# Designing a helical minibinder against a Pseudomonas Rieske protein

## The site and the starting interface

A surface that mixes greasy and polar groups poses a double problem for a binder, which must cover the nonpolar side chains without leaving nearby hydrogen-bonding groups stripped of water and unpaired. The site studied here, on a Rieske (2Fe-2S) protein from Pseudomonas, was of this kind. Its strands presented methionines, a tyrosine, a serine and an aspartate, while the adjoining loops carried histidines and a lysine. Nothing was measured in a laboratory: every structure and every outcome was a computed prediction.

Target sequence: MTGVQLNLCRLDEIPEGGAKALATVINGKQQPLVAMRRGEHVWLYRNCCPHFSVPLDYNPGEFCTYKNQLIMCAHHSAMFRFEDGLCVDGPCAGARLESVPCKIEGDALVMLECNAVIVKVG

Starting binder, 81 residues: QSEEDYIKSEFKRMFRILKERGASEESFKELEEVLKKMLEVIEKISKNDIMFVLNRLKNLVEHNGGDGWLDKKDKIFKLLQ

Structure prediction before any mutation:
Amino acid sequence: MTGVQLNLCRLDEIPEGGAKALATVINGKQQPLVAMRRGEHVWLYRNCCPHFSVPLDYNPGEFCTYKNQLIMCAHHSAMFRFEDGLCVDGPCAGARLESVPCKIEGDALVMLECNAVIVKVG
Amino acid sequence: QSEEDYIKSEFKRMFRILKERGASEESFKELEEVLKKMLEVIEKISKNDIMFVLNRLKNLVEHNGGDGWLDKKDKIFKLLQ
């Protein structure tokens, strides 16, 4: 089965200029995600800083953002752009967050899948 | 107020780190200037932006020896504009 769409959350659950921790389950393993919002734009990434493969949030669900444009990894303060995940400063400058295809459908953030993928349950 | 008190407390910790690491007078002076600027703009920029800059500064001080954070001081001031 391919092309399964997964409703992750309502748009209004993602703070304006901020981020929300989300997750899916793939092959029985939880895959952490993070969504960032600026107005009607949302960007979805794997919640994995390329520096040491740690989540961006040290305290679960708490993210640090700047001018609705940058998100910081809590561990070593790498800074990533909302719109393309590019690290613009910090220990992994030039690396990127791993983008996850998504769209806004009505008032919901929906994850898009290109191949058969395990659907998020919560 | 609690936000200002929190910022001052975090700077006290950073000053202690610089002292423990034998930082130069320039590091102490520049950190004092960042504190002054942060308090100057505290009501002019958002709480999220202030915390972002504070967290970046804390990381630089904690991970860069006594004077290593100075290489990034201009970026810190720019974020506070």

The starting binder met the target mainly through helix 3. Its Asp49 lay against the target's Tyr66 and Lys67 and hydrogen-bonded to the Lys67 backbone, while its Phe52 covered the target's Cys64, Thr65, Tyr66, Leu70, Met72 and Met79. Binder Arg56 rested on the two methionines, hydrogen-bonded to target Ser77 and formed a salt bridge with target Asp89. Further along, binder Asn59 and His63 reached the loop bearing the target's His76.

From helix 4, the binder's Lys72 and Lys75 also paired with target Asp89, and its Leu79 met target Tyr66 through packing and a backbone hydrogen bond. In each round, a script mutated the running best, and the variant was compared with that design.

## The middle of helix 3

The first round changed glutamate 40 to aspartate, asparagine 55 to lysine and arginine 56 to lysine, and the modelled interaction became stronger. Binder Asn55 had only grazed the target's Cys64 and Met72, whereas Lys55 packed against both, probably because lysine offers a long hydrocarbon stem beneath its charge. Binder Lys56 preserved the arginine's contacts with target Met72, Met79, Ser77 and Asp89, and added packing on Ser77 and a hydrogen bond to its backbone. Asp40, in helix 2, stayed out of contact like the glutamate before it.

Elsewhere, binder Asn48 gained a hydrogen bond to the backbone of target Thr65, binder Lys75 packed against target Asp89, and binder Phe52 lost touch with target Leu70. No single mutation could be credited, and all three were carried forward in the new running best.

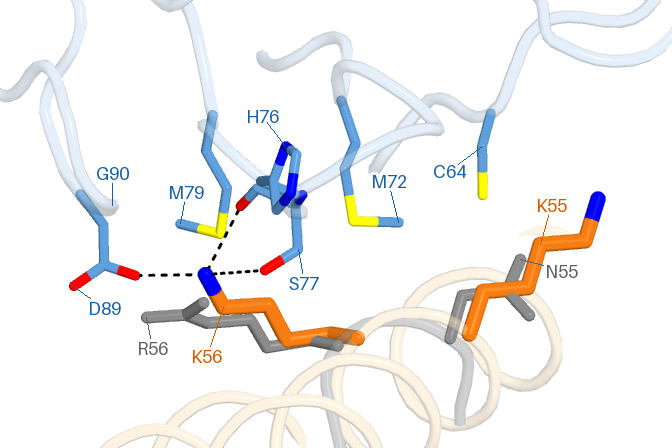
Arginine 56 to lysine and asparagine 55 to lysine near target Cys64, Met72, Ser77, Met79 and Asp89, with old side chains in gray, new ones in orange and target residues in blue. Each close-up shows one of several predicted models, with close polar atoms joined by dashes; the text follows the consensus of the predictions, so the two can differ.

Phenylalanine 52 to tyrosine and lysine 55 to tyrosine came next, and together they greatly weakened the modelled interaction. Binder Phe52 had covered the target's strand from Cys64 to Tyr66 and both methionines, with Lys55 beside it on Cys64 and Met72. The variant could not be placed reliably, so its contacts were unknown. A hydroxyl at position 52 might have been buried without a partner, or a rigid ring at 55 might have crowded its neighbour. Neither mutation was kept.

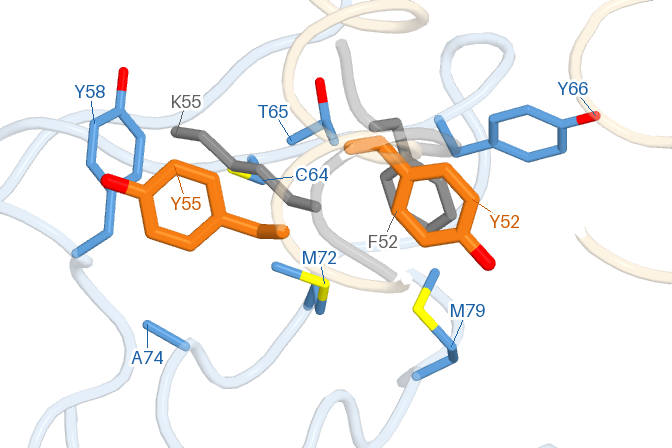
Phenylalanine 52 to tyrosine and lysine 55 to tyrosine, shown with target residues including Cys64, Tyr66, Met72 and Met79.

## Helices 1 and 2

The third round combined serine 9 to lysine with arginine 16 to lysine and left the modelled interaction essentially unchanged. Neither helix 1 position made lasting contact with the target, before or after. Lysine is comfortable in a helix and in water, which may explain why the pair was tolerated. The running best remained the design from the first round.

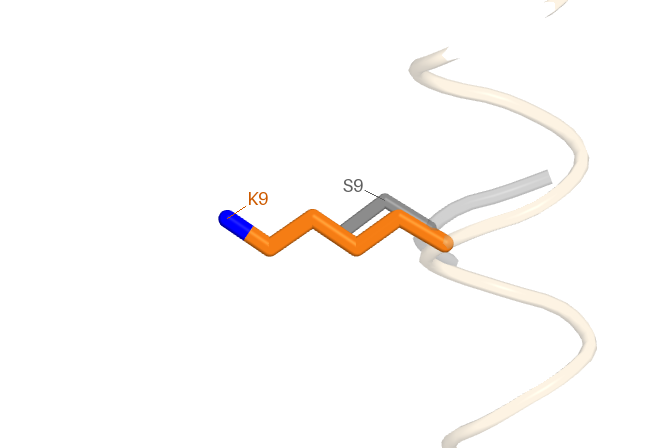
Serine 9 to lysine, with no target residue close enough to be drawn.

With lysine 37 to methionine, the modelled interaction was much weaker. Neither side chain at this helix 2 position engaged the target, so the contacts offered no explanation. Removing a charge might have affected the binder's own helical bundle, but that was conjecture. Lys37 was retained.

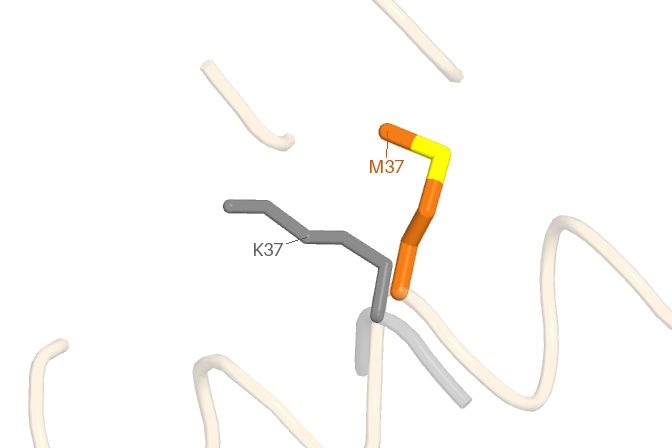
Lysine 37 to methionine, without any target residue in drawing range.

## Helix 4 and the target's Tyr66

Changing leucine 79 to tyrosine made the modelled interaction far weaker. Binder Leu79 had packed on the target's Tyr66 and formed a backbone hydrogen bond with it, but the variant yielded no trustworthy arrangement of the two proteins. Although aromatic rings can stack well, a larger, flatter side chain may not have fitted the space that leucine occupied. The mutation was discarded.

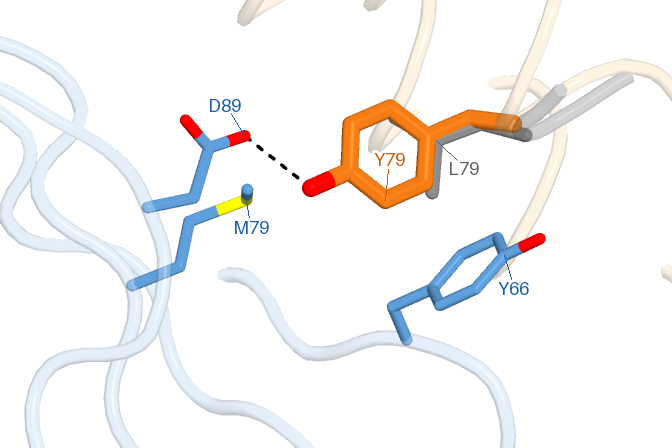
Leucine 79 to tyrosine beside the target's Tyr66, Met79 and Asp89.

## The histidine loop

In the sixth round, asparagine 59 to leucine strengthened the modelled interaction. Binder Asn59 had hydrogen-bonded to the target's Ser77 and His75 backbone and had packed against His76 and Ser77. Leu59 gave up those hydrogen bonds and the His76 contact, settling against target Ala74 and Ser77.

Because this mutation came alone, the gain could be assigned to it. Hydrogen bonds at an interface often do little more than replace bonds to water, so covering the small nonpolar side chain of Ala74 may have been worth more. Leucine also suits a helix better than asparagine does. This variant became the running best.

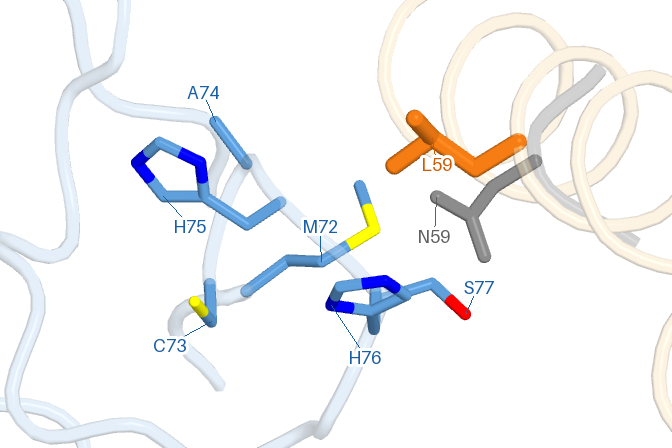
Asparagine 59 to leucine next to the target's Ala74, His75, His76 and Ser77.

## Helix 2 and the contact face of helices 3 and 4

Glutamate 26 to tyrosine was then introduced, and the modelled interaction weakened sharply. Binder Glu26, in helix 2, had no stable contact with the target, yet the variant's position on the target became uncertain. No lost contact of the glutamate could account for this, and the running best was unchanged.

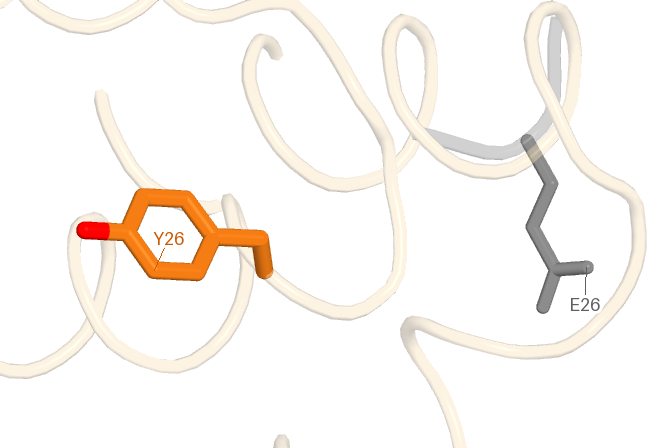
Glutamate 26 to tyrosine, with the variant laid onto the earlier design's pose and no target residue near enough to draw.

The eighth round joined phenylalanine 52 to tyrosine, leucine 59 to proline and leucine 79 to phenylalanine, and gave a much weaker modelled interaction. No dependable complex emerged. The original binder residues had covered, respectively, the target's methionine patch, its Ala74 and Ser77, and its Tyr66. Proline lacks the backbone hydrogen needed within a helix and could have kinked helix 3, while the other mutations added bulk at existing contacts. Their effects could not be separated, and all were dropped.

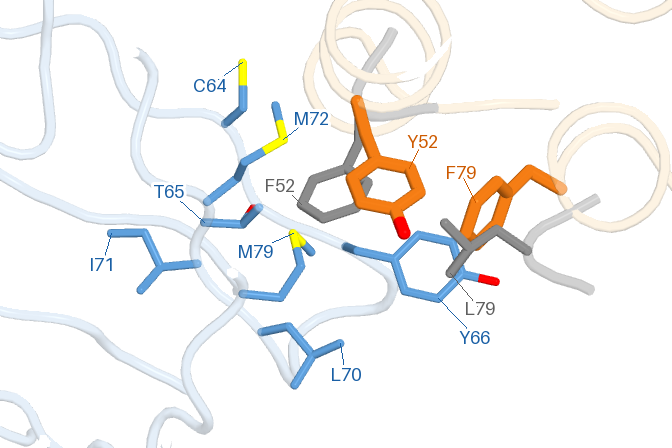
Phenylalanine 52 to tyrosine and leucine 79 to phenylalanine, with target residues including Tyr66, Leu70, Met72 and Met79.

Lysine 37 to methionine returned in the ninth round, now alongside Leu59, and weakened the modelled interaction. The loss was less severe than before, but the position again made no persistent target contact and the cause stayed unclear. The mutation was not adopted.

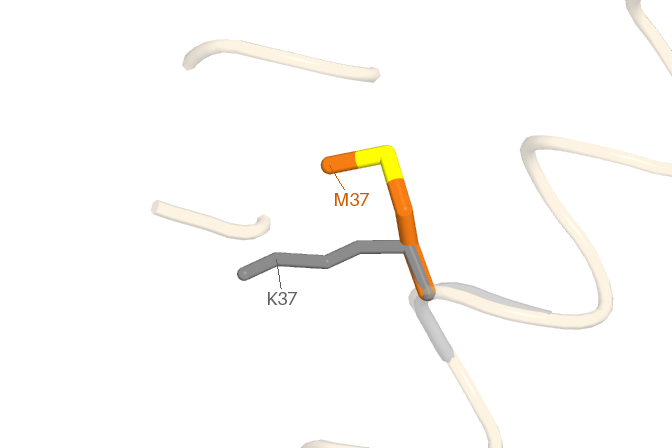
Lysine 37 to methionine in the ninth round, with no target residue close enough to appear.

## The start of helix 3

A far weaker modelled interaction followed the mutation of aspartate 49 to glutamate. Binder Glu49 still packed on the target's Tyr66 and Lys67, but lacked the aspartate's hydrogen bond to the Lys67 backbone. Since the charge was the same, geometry was the likelier cause: an extra methylene group could have carried the carboxylate past its partner. Asp49 stayed in place.

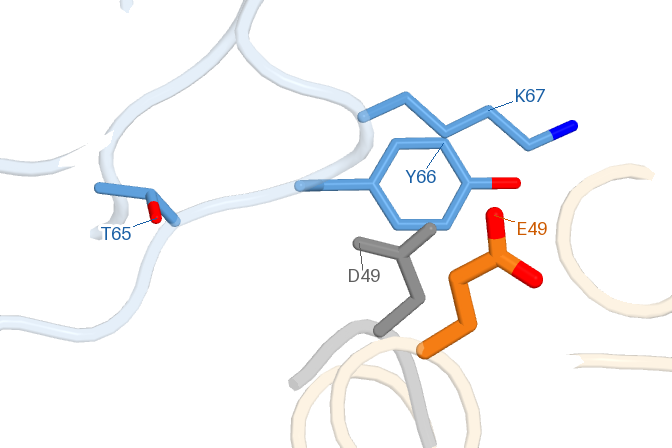
Aspartate 49 to glutamate against the target's Thr65, Tyr66 and Lys67.

Next door, asparagine 48 to glutamine weakened the modelled interaction. Binder Asn48 had hydrogen-bonded to the backbone of target Thr65. Gln48 lost that bond, although it packed on Thr65, made a different hydrogen bond to it and reached the backbone of target Gly17. The new contacts apparently did not compensate, perhaps because a longer side chain costs more to hold still. The running best kept its asparagine.

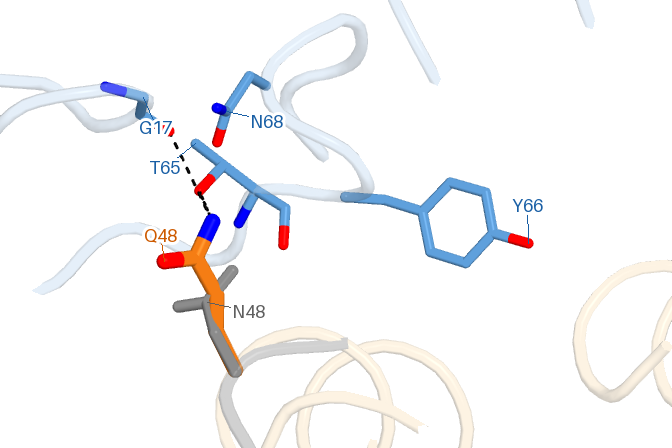
Asparagine 48 to glutamine among the target's Gly17, Thr65, Tyr66 and Asn68.

When the twelfth round changed aspartate 49 to glutamine, the modelled interaction became weaker. Binder Gln49 kept the packing on target Tyr66 but lost both the packing on Lys67 and the hydrogen bond to its backbone. The binder's terminal Gln81 gained a backbone hydrogen bond with Lys67, which may have softened the loss relative to glutamate. Both longer replacements, charged and neutral, had missed the same backbone bond, suggesting that aspartate's short reach mattered. This variant was also set aside.

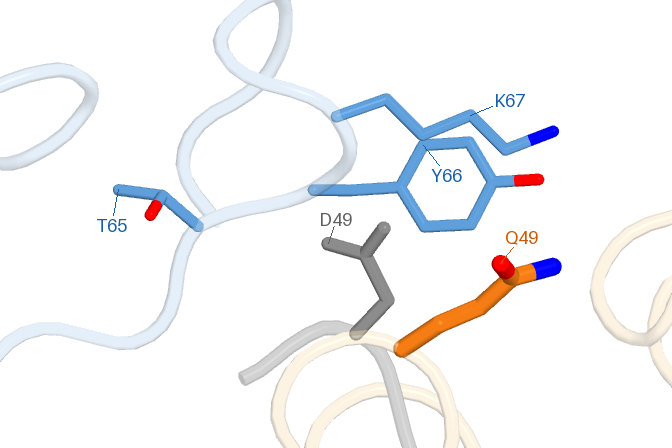
Aspartate 49 to glutamine, drawn with target Thr65, Tyr66 and Lys67.

## The outer helices and the end of helix 3

Phenylalanine 15 to tyrosine and glutamate 33 to leucine together produced a stronger modelled interaction. These positions, in helices 1 and 2, had no lasting target contacts in either form, so the interface did not explain the gain. Altered packing within the binder might have steadied its contact helices, although neither mutation was tested alone. Both entered the running best.

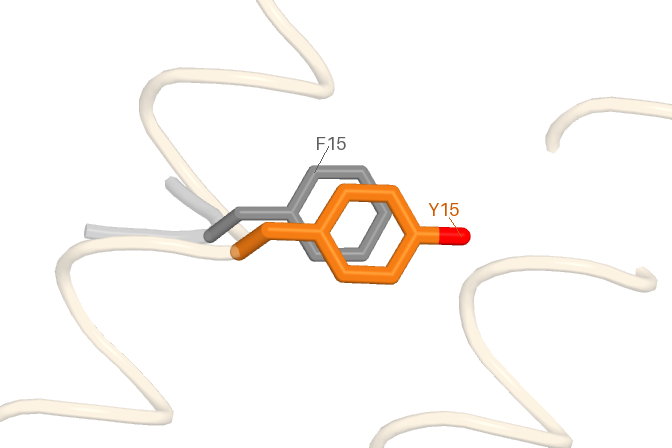
Phenylalanine 15 to tyrosine, with no target residue near enough to be shown.

Arginine 13 to lysine made no appreciable difference to the modelled interaction. The exchange preserved a positive charge at a helix 1 position where neither residue engaged the target. It was not carried forward.

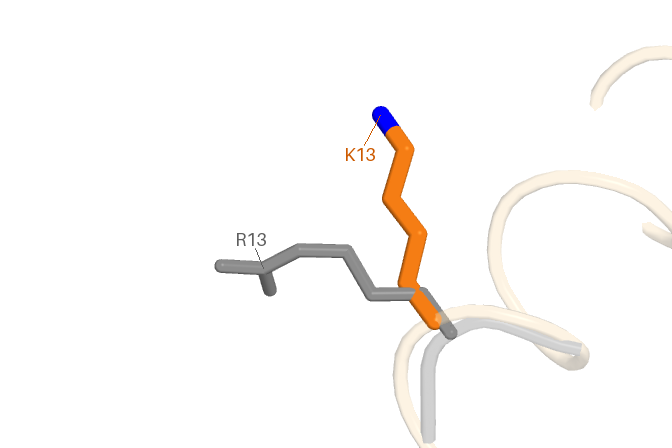
Arginine 13 to lysine, with the target outside drawing range.

The fifteenth round brought together glutamate 25 to alanine, glutamate 26 to tyrosine and histidine 63 to asparagine, and the modelled interaction became much weaker. The variant had no reliable placement on the target. Of the original residues, only binder His63 had touched it, packing on target His76, and a smaller asparagine might have lost that contact. However, Tyr26 alone had caused a similarly large loss earlier, so position 63 could not be singled out. None of the three was kept.

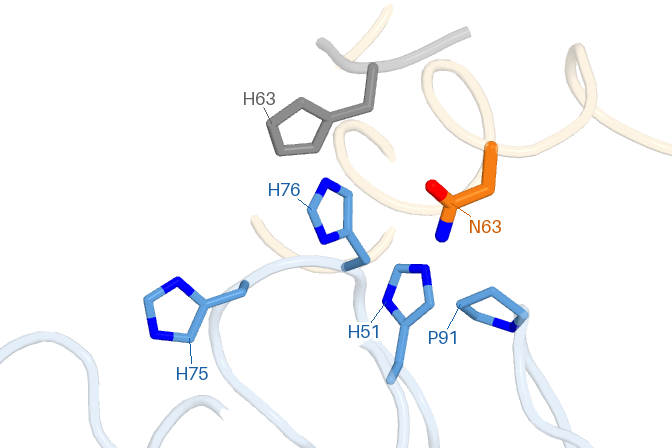
Histidine 63 to asparagine near target His51, His75, His76 and Pro91, with the variant laid onto the earlier design's pose.

Tested alone on the current running best, glutamate 26 to tyrosine weakened the modelled interaction. This time the complex could be placed, and binder Tyr26 made no steady contact with the target. Any effect was presumably indirect, perhaps through the loss of a negative charge near the start of helix 2, where such charges often stabilise a helix. Glu26 remained.

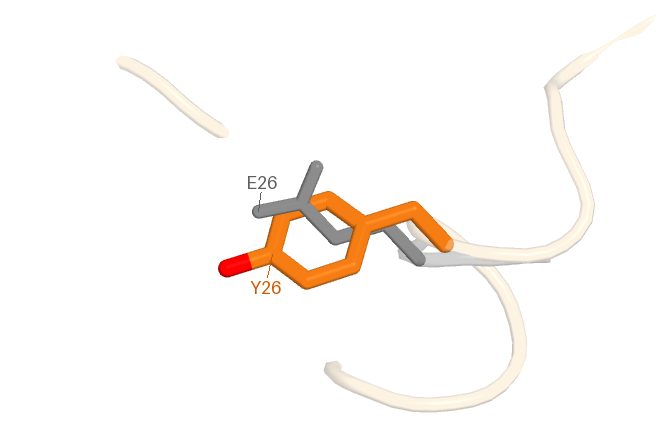
Glutamate 26 to tyrosine in the sixteenth round, with no target residue close enough to draw.

Lysine 37 to methionine, applied to the design carrying Tyr15 and Leu33, again gave a weaker modelled interaction. Binder Met37 remained out of contact, and although binder Lys75 gained a salt bridge with target Asp89, the variant still fell short. The direction had been the same in each background, but the contacts did not reveal why. The running best was left as it stood.

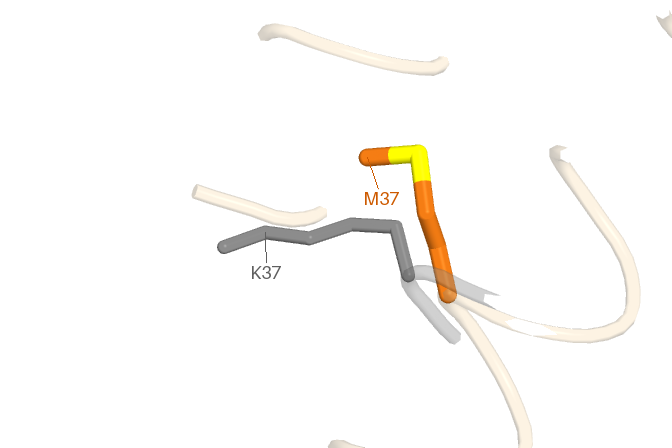
Lysine 37 to methionine in the seventeenth round, with no target residue within drawing distance.

## The interface as a whole

The best design overall came from the thirteenth round. It differed from the start by Tyr15, Leu33, Asp40, Lys55, Lys56 and Leu59. Its interface was predicted with confidence, and its modelled interaction was far stronger than that of the starting binder.

Final sequence: QSEEDYIKSEFKRMYRILKERGASEESFKELELVLKKMLDVIEKISKNDIMFVLKKLKLLVEHNGGDGWLDKKDKIFKLLQ

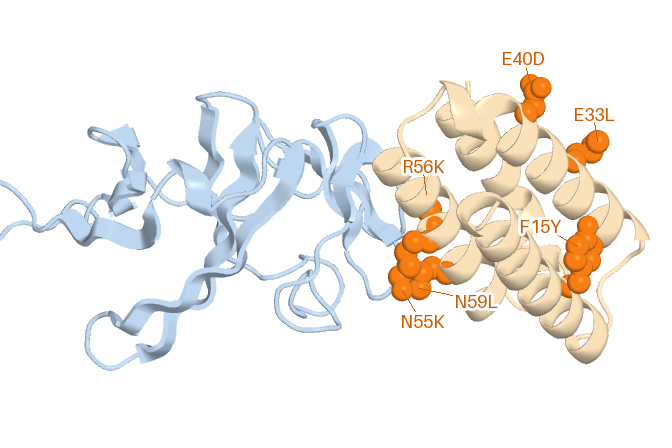
The whole final complex, with the target in pale blue, the binder in pale orange and side chains that differ from the start as orange spheres.

The predictions favoured a binder whose helix 3 followed the changing chemistry of the site. At one end, they preferred short polar side chains, Asn48 and Asp49, that hydrogen-bonded to the target backbone at Thr65 and Lys67. In the middle, the favoured design placed Phe52 over the target's Cys64 to Tyr66, Met72 and Met79. Lys55 and Lys56, which were introduced together, laid their hydrocarbon stems on the same patch, with Lys56 also reaching target Ser77 and Asp89. At the histidine loop, nonpolar Leu59 against target Ala74 was preferred to a hydrogen-bonding asparagine, and His63 rested on target His76. Helix 4 completed the interface with Lys75 against target Asp89 and Leu79 against target Tyr66.

The predictions disfavoured longer side chains at binder positions 48 and 49 and tyrosine at 79. Tyrosine at 52 or 55, proline at 59, asparagine at 63 and phenylalanine at 79 appeared only in combinations with much weaker modelled interactions, making them suspect but individually unproven. Away from the interface, the predictions favoured Tyr15 and Leu33 as a pair, and they favoured keeping the charged Glu26 and Lys37 over tyrosine and methionine, respectively.